User: Which surface of the target does this 70-residue minibinder cover? The target is an alpha-L-arabinofuranosidase B arabinose-binding domain-containing protein from bacteria.

Target sequence: MSVRLSLFSNNFPDHFIIDRTSGVDIAKVENDLDRDNATFEWTGGLGFGETGQLLRATAPLGFCLRIATFDDFRIHSKFFTGIDDPDVADEVRADSTFALVRAEIDPNHFSFRSVRFPNRFIRHRDFKLFAERVNTPPELQSACFRFNPPLADQ

Starting binder: MKVSLALYNLETEELVEISSDLFLVEQLKKALEYGEKEGISKKNILFVNNKEDVKEQVEEQKKLRKGYYR

A model of the two together, with the target as the first chain:
Amino acid sequence: MSVRLSLFSNNFPDHFIIDRTSGVDIAKVENDLDRDNATFEWTGGLGFGETGQLLRATAPLGFCLRIATFDDFRIHSKFFTGIDDPDVADEVRADSTFALVRAEIDPNHFSFRSVRFPNRFIRHRDFKLFAERVNTPPELQSACFRFNPPLADQ
Amino acid sequence: MKVSLALYNLETEELVEISSDLFLVEQLKKALEYGEKEGISKKNILFVNNKEDVKEQVEEQKKLRKGYYR
């Protein structure tokens, strides 16, 4: 089961998770391209603690949001539907699998915990998304997101 | 764990609770289906996951959402 949606930062509530050429960021949405690039599909299970992926829901399709360990755990979009090498496919799947959890600092907000790196959460830092350990209140706040209806027209 | 999700209509100021018997993703899907069925424009839909601070969330989002949709 999957759902199309957009996601905004709880502590920067006019900033949405957005796929960009250099990586995934949080940013204000100002035009149709931004709306498209800020619309994802969550493929995950239906309960807290269940896992899934965030996929692009608009063109280009076949991309998942994944941890790029080679880029300091930056979140990138990665084309995954055409990967022939099973070891590479398995690694991309592991890097793109997250558990939807309630945020530690505020149980009414949500965070994405990496399955591959279970002490790391999707968070923003300098308006870029990373999978990082979150310990201090500002770090914990940066990992809190809220759901929004999909910003894309389709 | 289950969370009570609600759809708040920013235009009519009505709050619609979605069953807390559902998991969060199901609640999101049901809320979106409700909005489509009732003809509520996406720009007027706010998902609320905690009824304790609905007023703050609404006031925050009313001024921020004006450019999110065409």
């Amino acid at each position: 089961m999957s759902v199309r949606l957009s996601l905004f930062s709880n502590n920067f509530p006019d900033h949405f998770i957005i796929d960009r050429t250099s990586g995934v960021d949080i940013a204000k949405v100002e035009n149709d391209l931004d709306r498209d690039n800020a619309t994802f599909e969550w493929t995950g299970g239906l309960g807290f603690g269940e896992t899934g992926q965030l996929l692009r829901a608009t063109a280009p399709l076949g991309f998942c949001l994944r941890i790029a360990t080679f880029d300091d755990f930056r979140i990138h979009s990665k084309f995954f539907t055409g990967i022939d090498d099973p070891d590479v496919a398995d690694e991309v799947r592991a890097d793109s699998t997250f558990a939807l959890v309630r945020a530690e600092i505020d149980p009414n907000h949500f965070s994405f915990r990496s399955v591959r790196f279970p002490n790391r959460f999707i968070r923003h830092r300098d308006f870029k998304l990373f999978a990082e350990r979150v310990n201090t209140p500002p770090e914990l706040q940066s990992a809190c997101f809220r759901f929004n209806p999909p910003l894309a027209d389709q | 764990m289950k969370v009570s999700l609600a759809l708040y209509n920013l235009e009519t100021e009505e709050l619609v609770e979605i069953s807390s018997d559902l998991f969060l993703v199901e609640q999101l899907k049901k809320a979106l289906e409700y909005g489509e069925k009732e003809g509520i424009s996406k720009k007027n839909i706010l998902f609320v996951n905690n009824k304790e601070d609905v007023k703050e969330q609404v006031e925050e989002q009313k001024k921020l959402r004006k450019g999110y949709y065409r």

Model: It covers a hydrophobic patch around target W42, L46, F110, F147 and P149, and its tail reaches target F16, D32 and R35. All structures and binding effects here are computed, not measured, and may be mistaken.

User: Binder N50 rests against target N108, and binder R70 forms a salt bridge with target D32, near R35. After N50M and R70D, how well does it bind?

Model: Probably less well than before. The variant has no reliable predicted placement. Aspartate may repel target D32, though either substitution could be responsible.

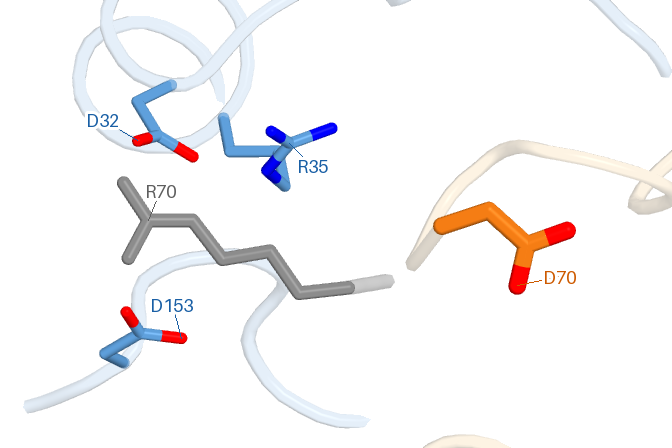
R70D is shown with target D32, R35 and D153, with the old side chain gray, the new one orange and target residues blue. Dashes in these pictures mark polar contacts in a single prediction; the discussion ignores those that don't recur across predictions.

User: Binder Y69 hydrogen-bonds to target N148 and the P149 and P150 backbone, and touches L151. Is Y69H bad news for binding?

Model: Yes, the prediction is worse, with no dependable binding position. Histidine is probably too short to reproduce tyrosine's hydrogen bonds.

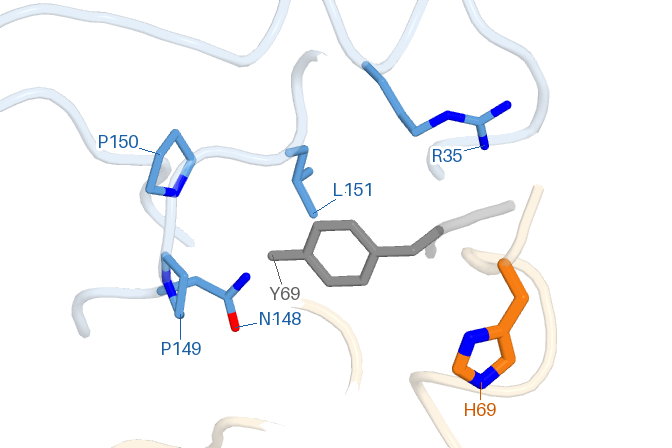
Y69H is shown with target N148, P149, P150 and L151.

User: Binder F23, just before the first helix, lies against target L46. Does F23E improve binding?

Model: Yes, a large predicted improvement, making this the parent sequence for the next round. Glutamate touches target L46 and G47, while binder Q57 and Q61 gain hydrogen bonds to target R146 and the P13 backbone, respectively. A ring seems unnecessary here, though the local contacts hardly explain so large a gain.

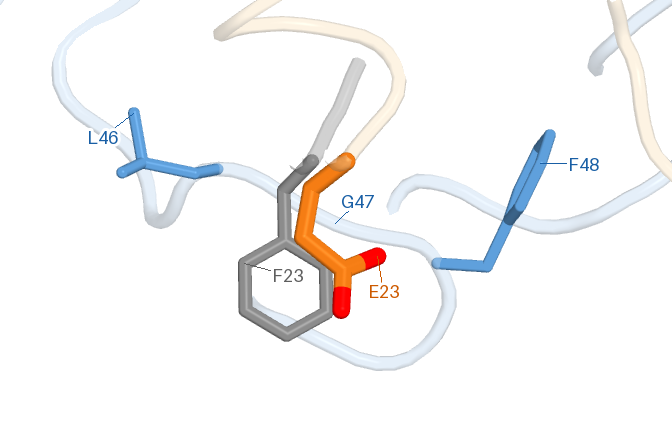
F23E is shown with target L46, G47 and F48.

User: Binder F47, in the third strand, covers target F147, N148 and P149, and binder Q57 bonds to target R146. What's the outcome of F47E with Q57N?

Model: A large predicted reduction, with no convincing placement. Burying a charge where a ring sat is the likely cost, although the shorter asparagine may contribute.

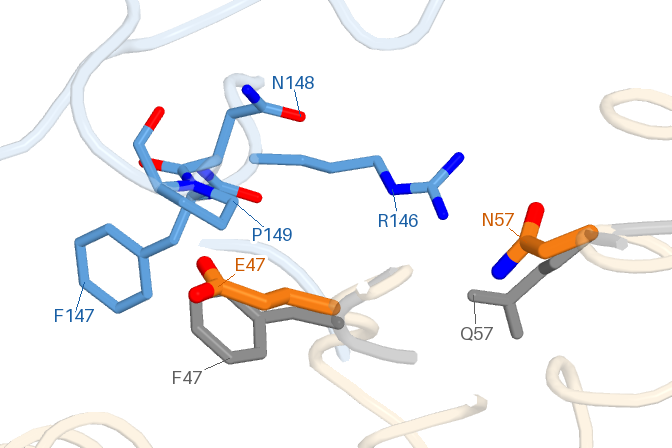
F47E and Q57N are laid onto the parent's pose beside target R146, F147, N148 and P149.

User: Binder V25, in the first helix, touches target W42 and L46, and binder Y68, in the tail, touches target F16 and L151. Is V25I with Y68W worth synthesizing for tighter binding?

Model: Likely so: it is predicted to bind better and becomes the parent sequence. Isoleucine additionally reaches target L100 and F147, and tryptophan meets target F8, F16 and N148. Either larger side chain may fill its site better.

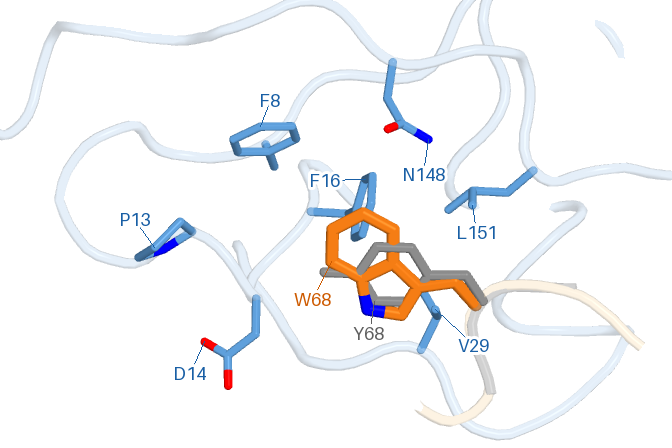
Y68W is shown with target F8, F16, N148 and L151.

User: Binder E23 touches target L46 and G47, and the backbone of binder G67 bonds to target R35. How well does it bind after E23D and G67S?

Model: Less well, the prediction says. Those contacts persist, but aspartate sits near target E50, suggesting charge repulsion. An effect of serine cannot be excluded.

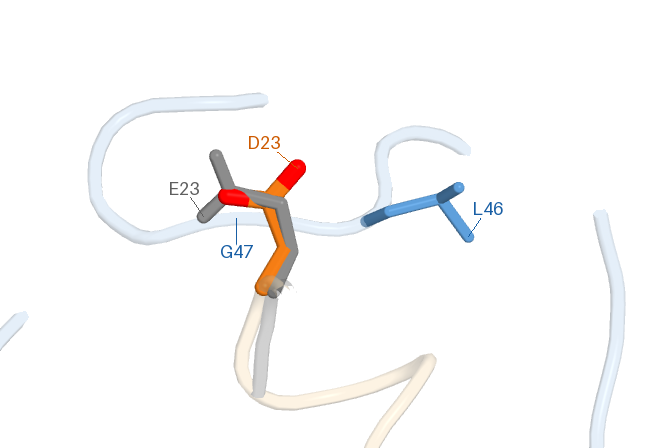
E23D is shown with target L46 and G47.

User: Binder K2 grazes target R102, binder I25 sits against target W42 and L100, and binder K29 touches target M1 and V3. Are K2S, I25E and K29P bad news?

Model: Yes, very bad news for predicted binding, and the pose becomes uncertain. Glutamate probably suits the hydrophobic patch poorly, and proline may disrupt the first helix.

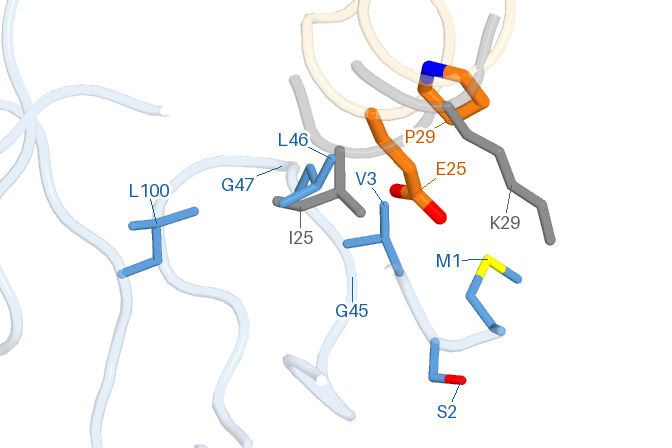
I25E and K29P are shown with target M1, V3, L46 and L100.

User: Binder N49 bonds to the target N108 backbone, while binder W68 and Y69 hold the area around target F16, N148 and L151. Do N49L, W68Y and Y69R improve binding?

Model: No, a large regression is predicted. Leucine touches target N108 without the hydrogen bond, and neither tail residue keeps steady contact. Binder L24 and I25 also lose backbone bonds to target L46. Tyrosine at 68 makes contacts in the starting binder, so Y69R may be what releases the tail.

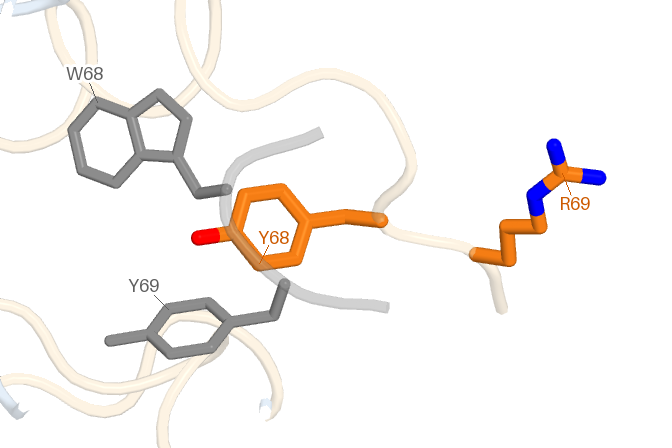
W68Y and Y69R are shown with the old binder laid onto the new pose and no target residue near enough to draw.

User: Binder I25 occupies the hydrophobic patch, binder L32 touches target P149, and binder Q57 bonds to target R146. What comes of I25Q, L32T and Q57K?

Model: A large drop in predicted binding, without a trustworthy pose. The first two substitutions probably weaken hydrophobic packing, while lysine may repel target R146.

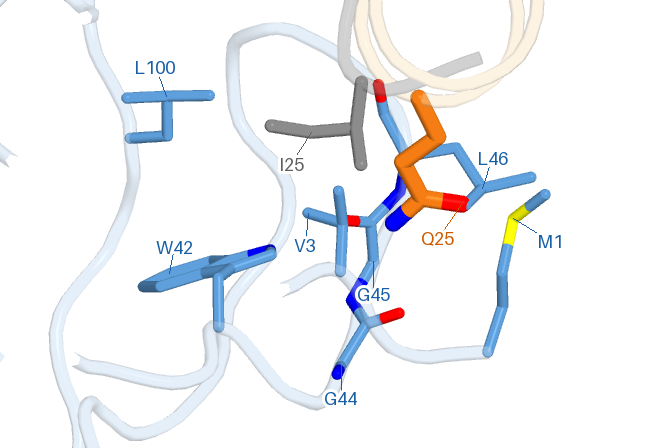
I25Q is laid onto the parent's pose beside target V3, W42, L46 and L100.

User: Binder M1 bonds through its backbone to target R102, binder K42 bonds to the target P150 and A152 backbone, and binder R70 pairs with target D32. Is a variant with M1Q, K42E and R70V worth making?

Model: No, it is expected to bind far worse, and its placement is unresolved. Glutamate cannot donate lysine's hydrogen bonds and valine cannot form a salt bridge, so both are plausible causes.

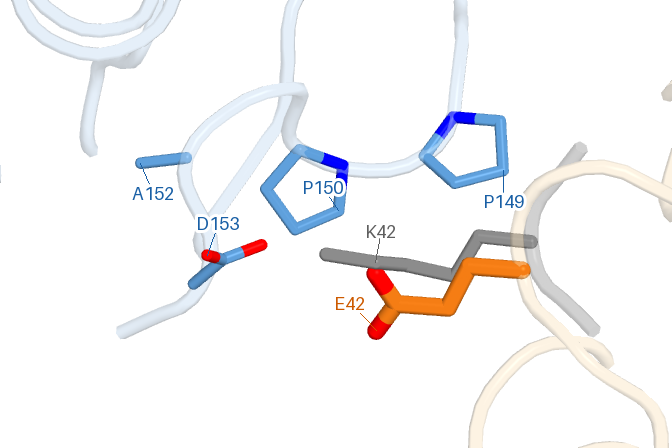
K42E is laid onto the parent's pose beside target P149, P150, A152 and D153.

User: Binder E23 lies against target L46 and G47, and binder L64, in the second helix, against target P13 and D14. After E23P and L64R, how well does it bind?

Model: In the prediction, about as well as before, so the parent sequence stays. Proline only brushes target L46, while arginine keeps leucine's partners, perhaps through its hydrocarbon stem. A new salt bridge from binder D53 to target R146 may offset losses elsewhere.

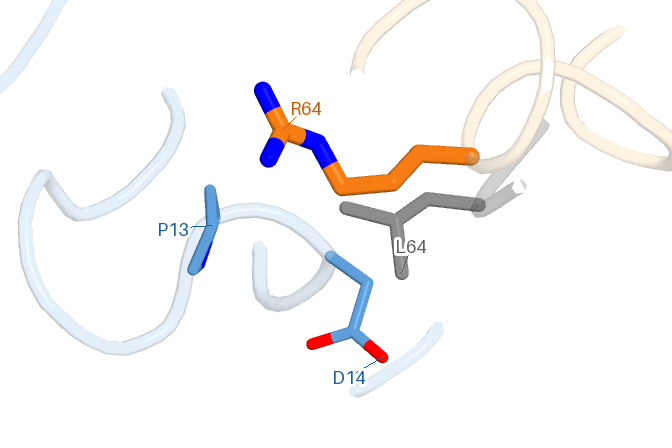
L64R is shown with target P13 and D14.

User: Binder V3 only skims target R102, P107 and N108. Is V3H bad news?

Model: Yes, predicted binding is far worse. Histidine presses against target N108, while binder N49 and Q57 lose their hydrogen bonds to target N108 and R146. In this sequence, the ring may crowd the edge of the interface.

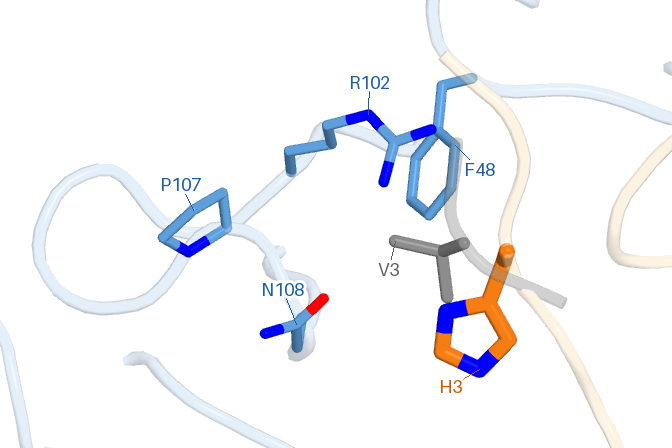
V3H is shown with target F48, R102, P107 and N108.

User: Binder V3 skims that edge, binder I25 touches target W42, L46, L100 and F147, and binder N49 bonds to the target N108 backbone. Do V3A, I25V and N49S improve binding?

Model: No, a regression is predicted. Alanine meets target F48 and serine keeps the hydrogen bond, but valine no longer reaches target L100 or F147. That lost packing is a plausible cause, although this round does not isolate it.

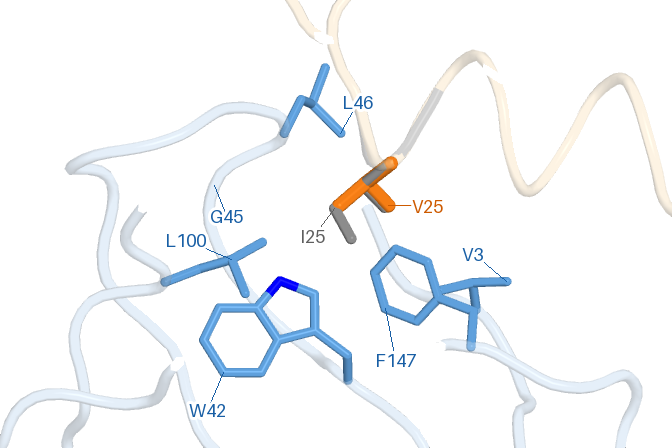
I25V is shown with target W42, L46, L100 and F147.

User: Binder V3 lightly touches target R102, P107 and N108, and binder loop residues S19 and E52 have no steady target partners. What's the outcome of V3H with S19D and E52L?

Model: An improvement is predicted, and all three enter the parent sequence. Histidine now rests on target F48, binder L52 grazes target N108, and binder D19 has no lasting contact. Since V3H alone fares poorly, its effect seems to depend on its companions, though the contacts don't explain how.

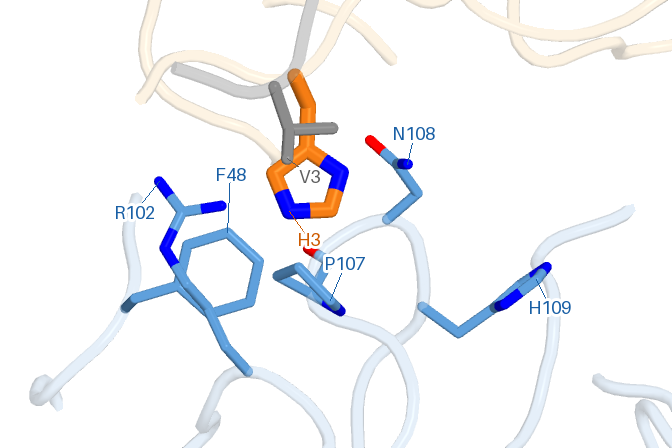
V3H is shown with target F48, R102, P107, N108 and H109.

User: In the first helix, binder L24 sits against target F48, L100, F110 and F147, and binder L28 against target V3, L5 and F147. Is L24W with L28I worth synthesizing?

Model: No, it is predicted to bind far worse. Tryptophan keeps target F48 and F110 but trades L100 and F147 for N108 and H109, while isoleucine retains only target F147. Both replacements are hydrophobic, so the trouble is probably shape: a bulky ring or a branch near the backbone may fit less well than leucine.

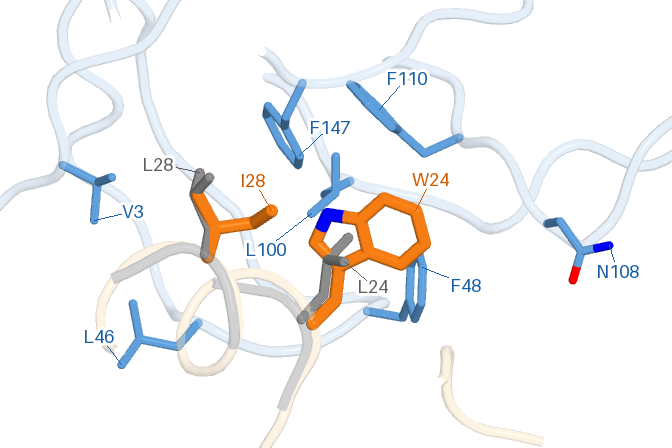
L24W and L28I are shown with target V3, F48, L100, N108, F110 and F147.

User: Binder K43 and N50, in loops, and Q57, in the second helix, make no lasting target contact in the current parent sequence. After K43R, N50P and Q57E, how well does it bind?

Model: Better than before, according to the prediction, so all three are kept. Glutamate forms a salt bridge with target R146, and the backbones of binder F47 and N49 gain hydrogen bonds to target R146 and N108. The charge pairing is the likeliest reason, though arginine and proline, which stay clear of the target, could help indirectly.

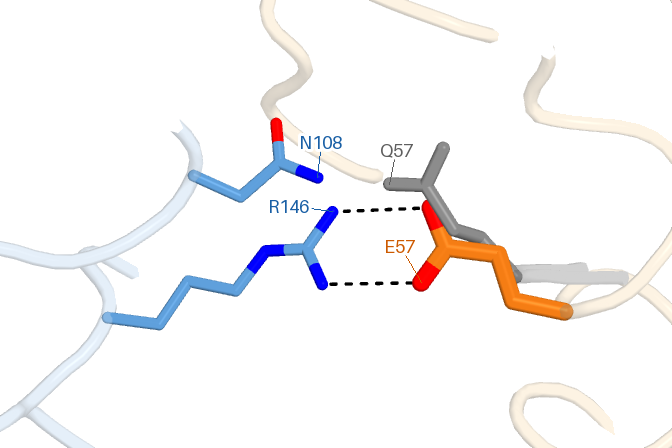
Q57E is shown with target N108 and R146.

User: Which design comes out best overall?

Model: That last variant, which is predicted to bind far better than the start and has a confidently modelled interface. It carries V3H, S19D, F23E, V25I, K43R, N50P, E52L, Q57E and Y68W.

Final binder: MKHSLALYNLETEELVEIDSDLELIEQLKKALEYGEKEGISKRNILFVNPKLDVKEEVEEQKKLRKGWYR

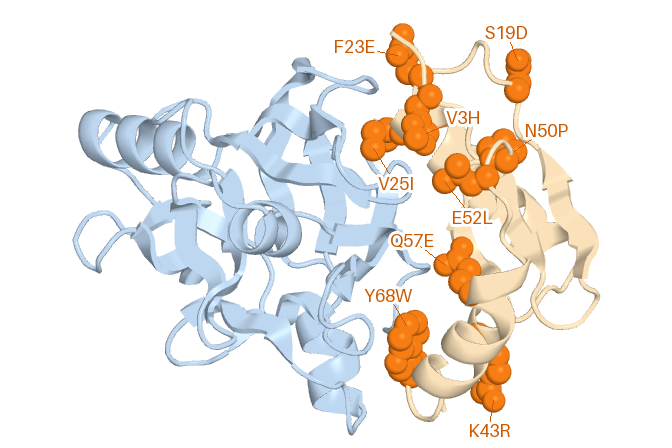
The whole final complex is shown with the target pale blue, the binder pale orange and side chains that differ from the start as orange spheres.

User: What does this target want from a binder?

Model: The predictions favor closely fitting aliphatic side chains in the first helix, with binder L24, I25 and L28 covering target V3, W42, L100, F110 and F147. Beside them, binder L32 and the F47 ring lie over target P149, and binder K42 donates hydrogen bonds to the nearby target backbone. In the tail, they favor aromatic residues: binder W68 against target F8 and F16, and binder Y69 bonding to target N148.

Around the rim, they favor complementary charges, with binder E57 facing target R146 and binder R70 facing target D32, and glutamate over phenylalanine at binder position 23. They disfavor polar or charged side chains at binder 25 and 47, reshaping the leucines at 24 and 28, reversing the charge at 42 or 70, and replacing Y69. Most of these substitutions come in groups, so their individual effects remain inferences.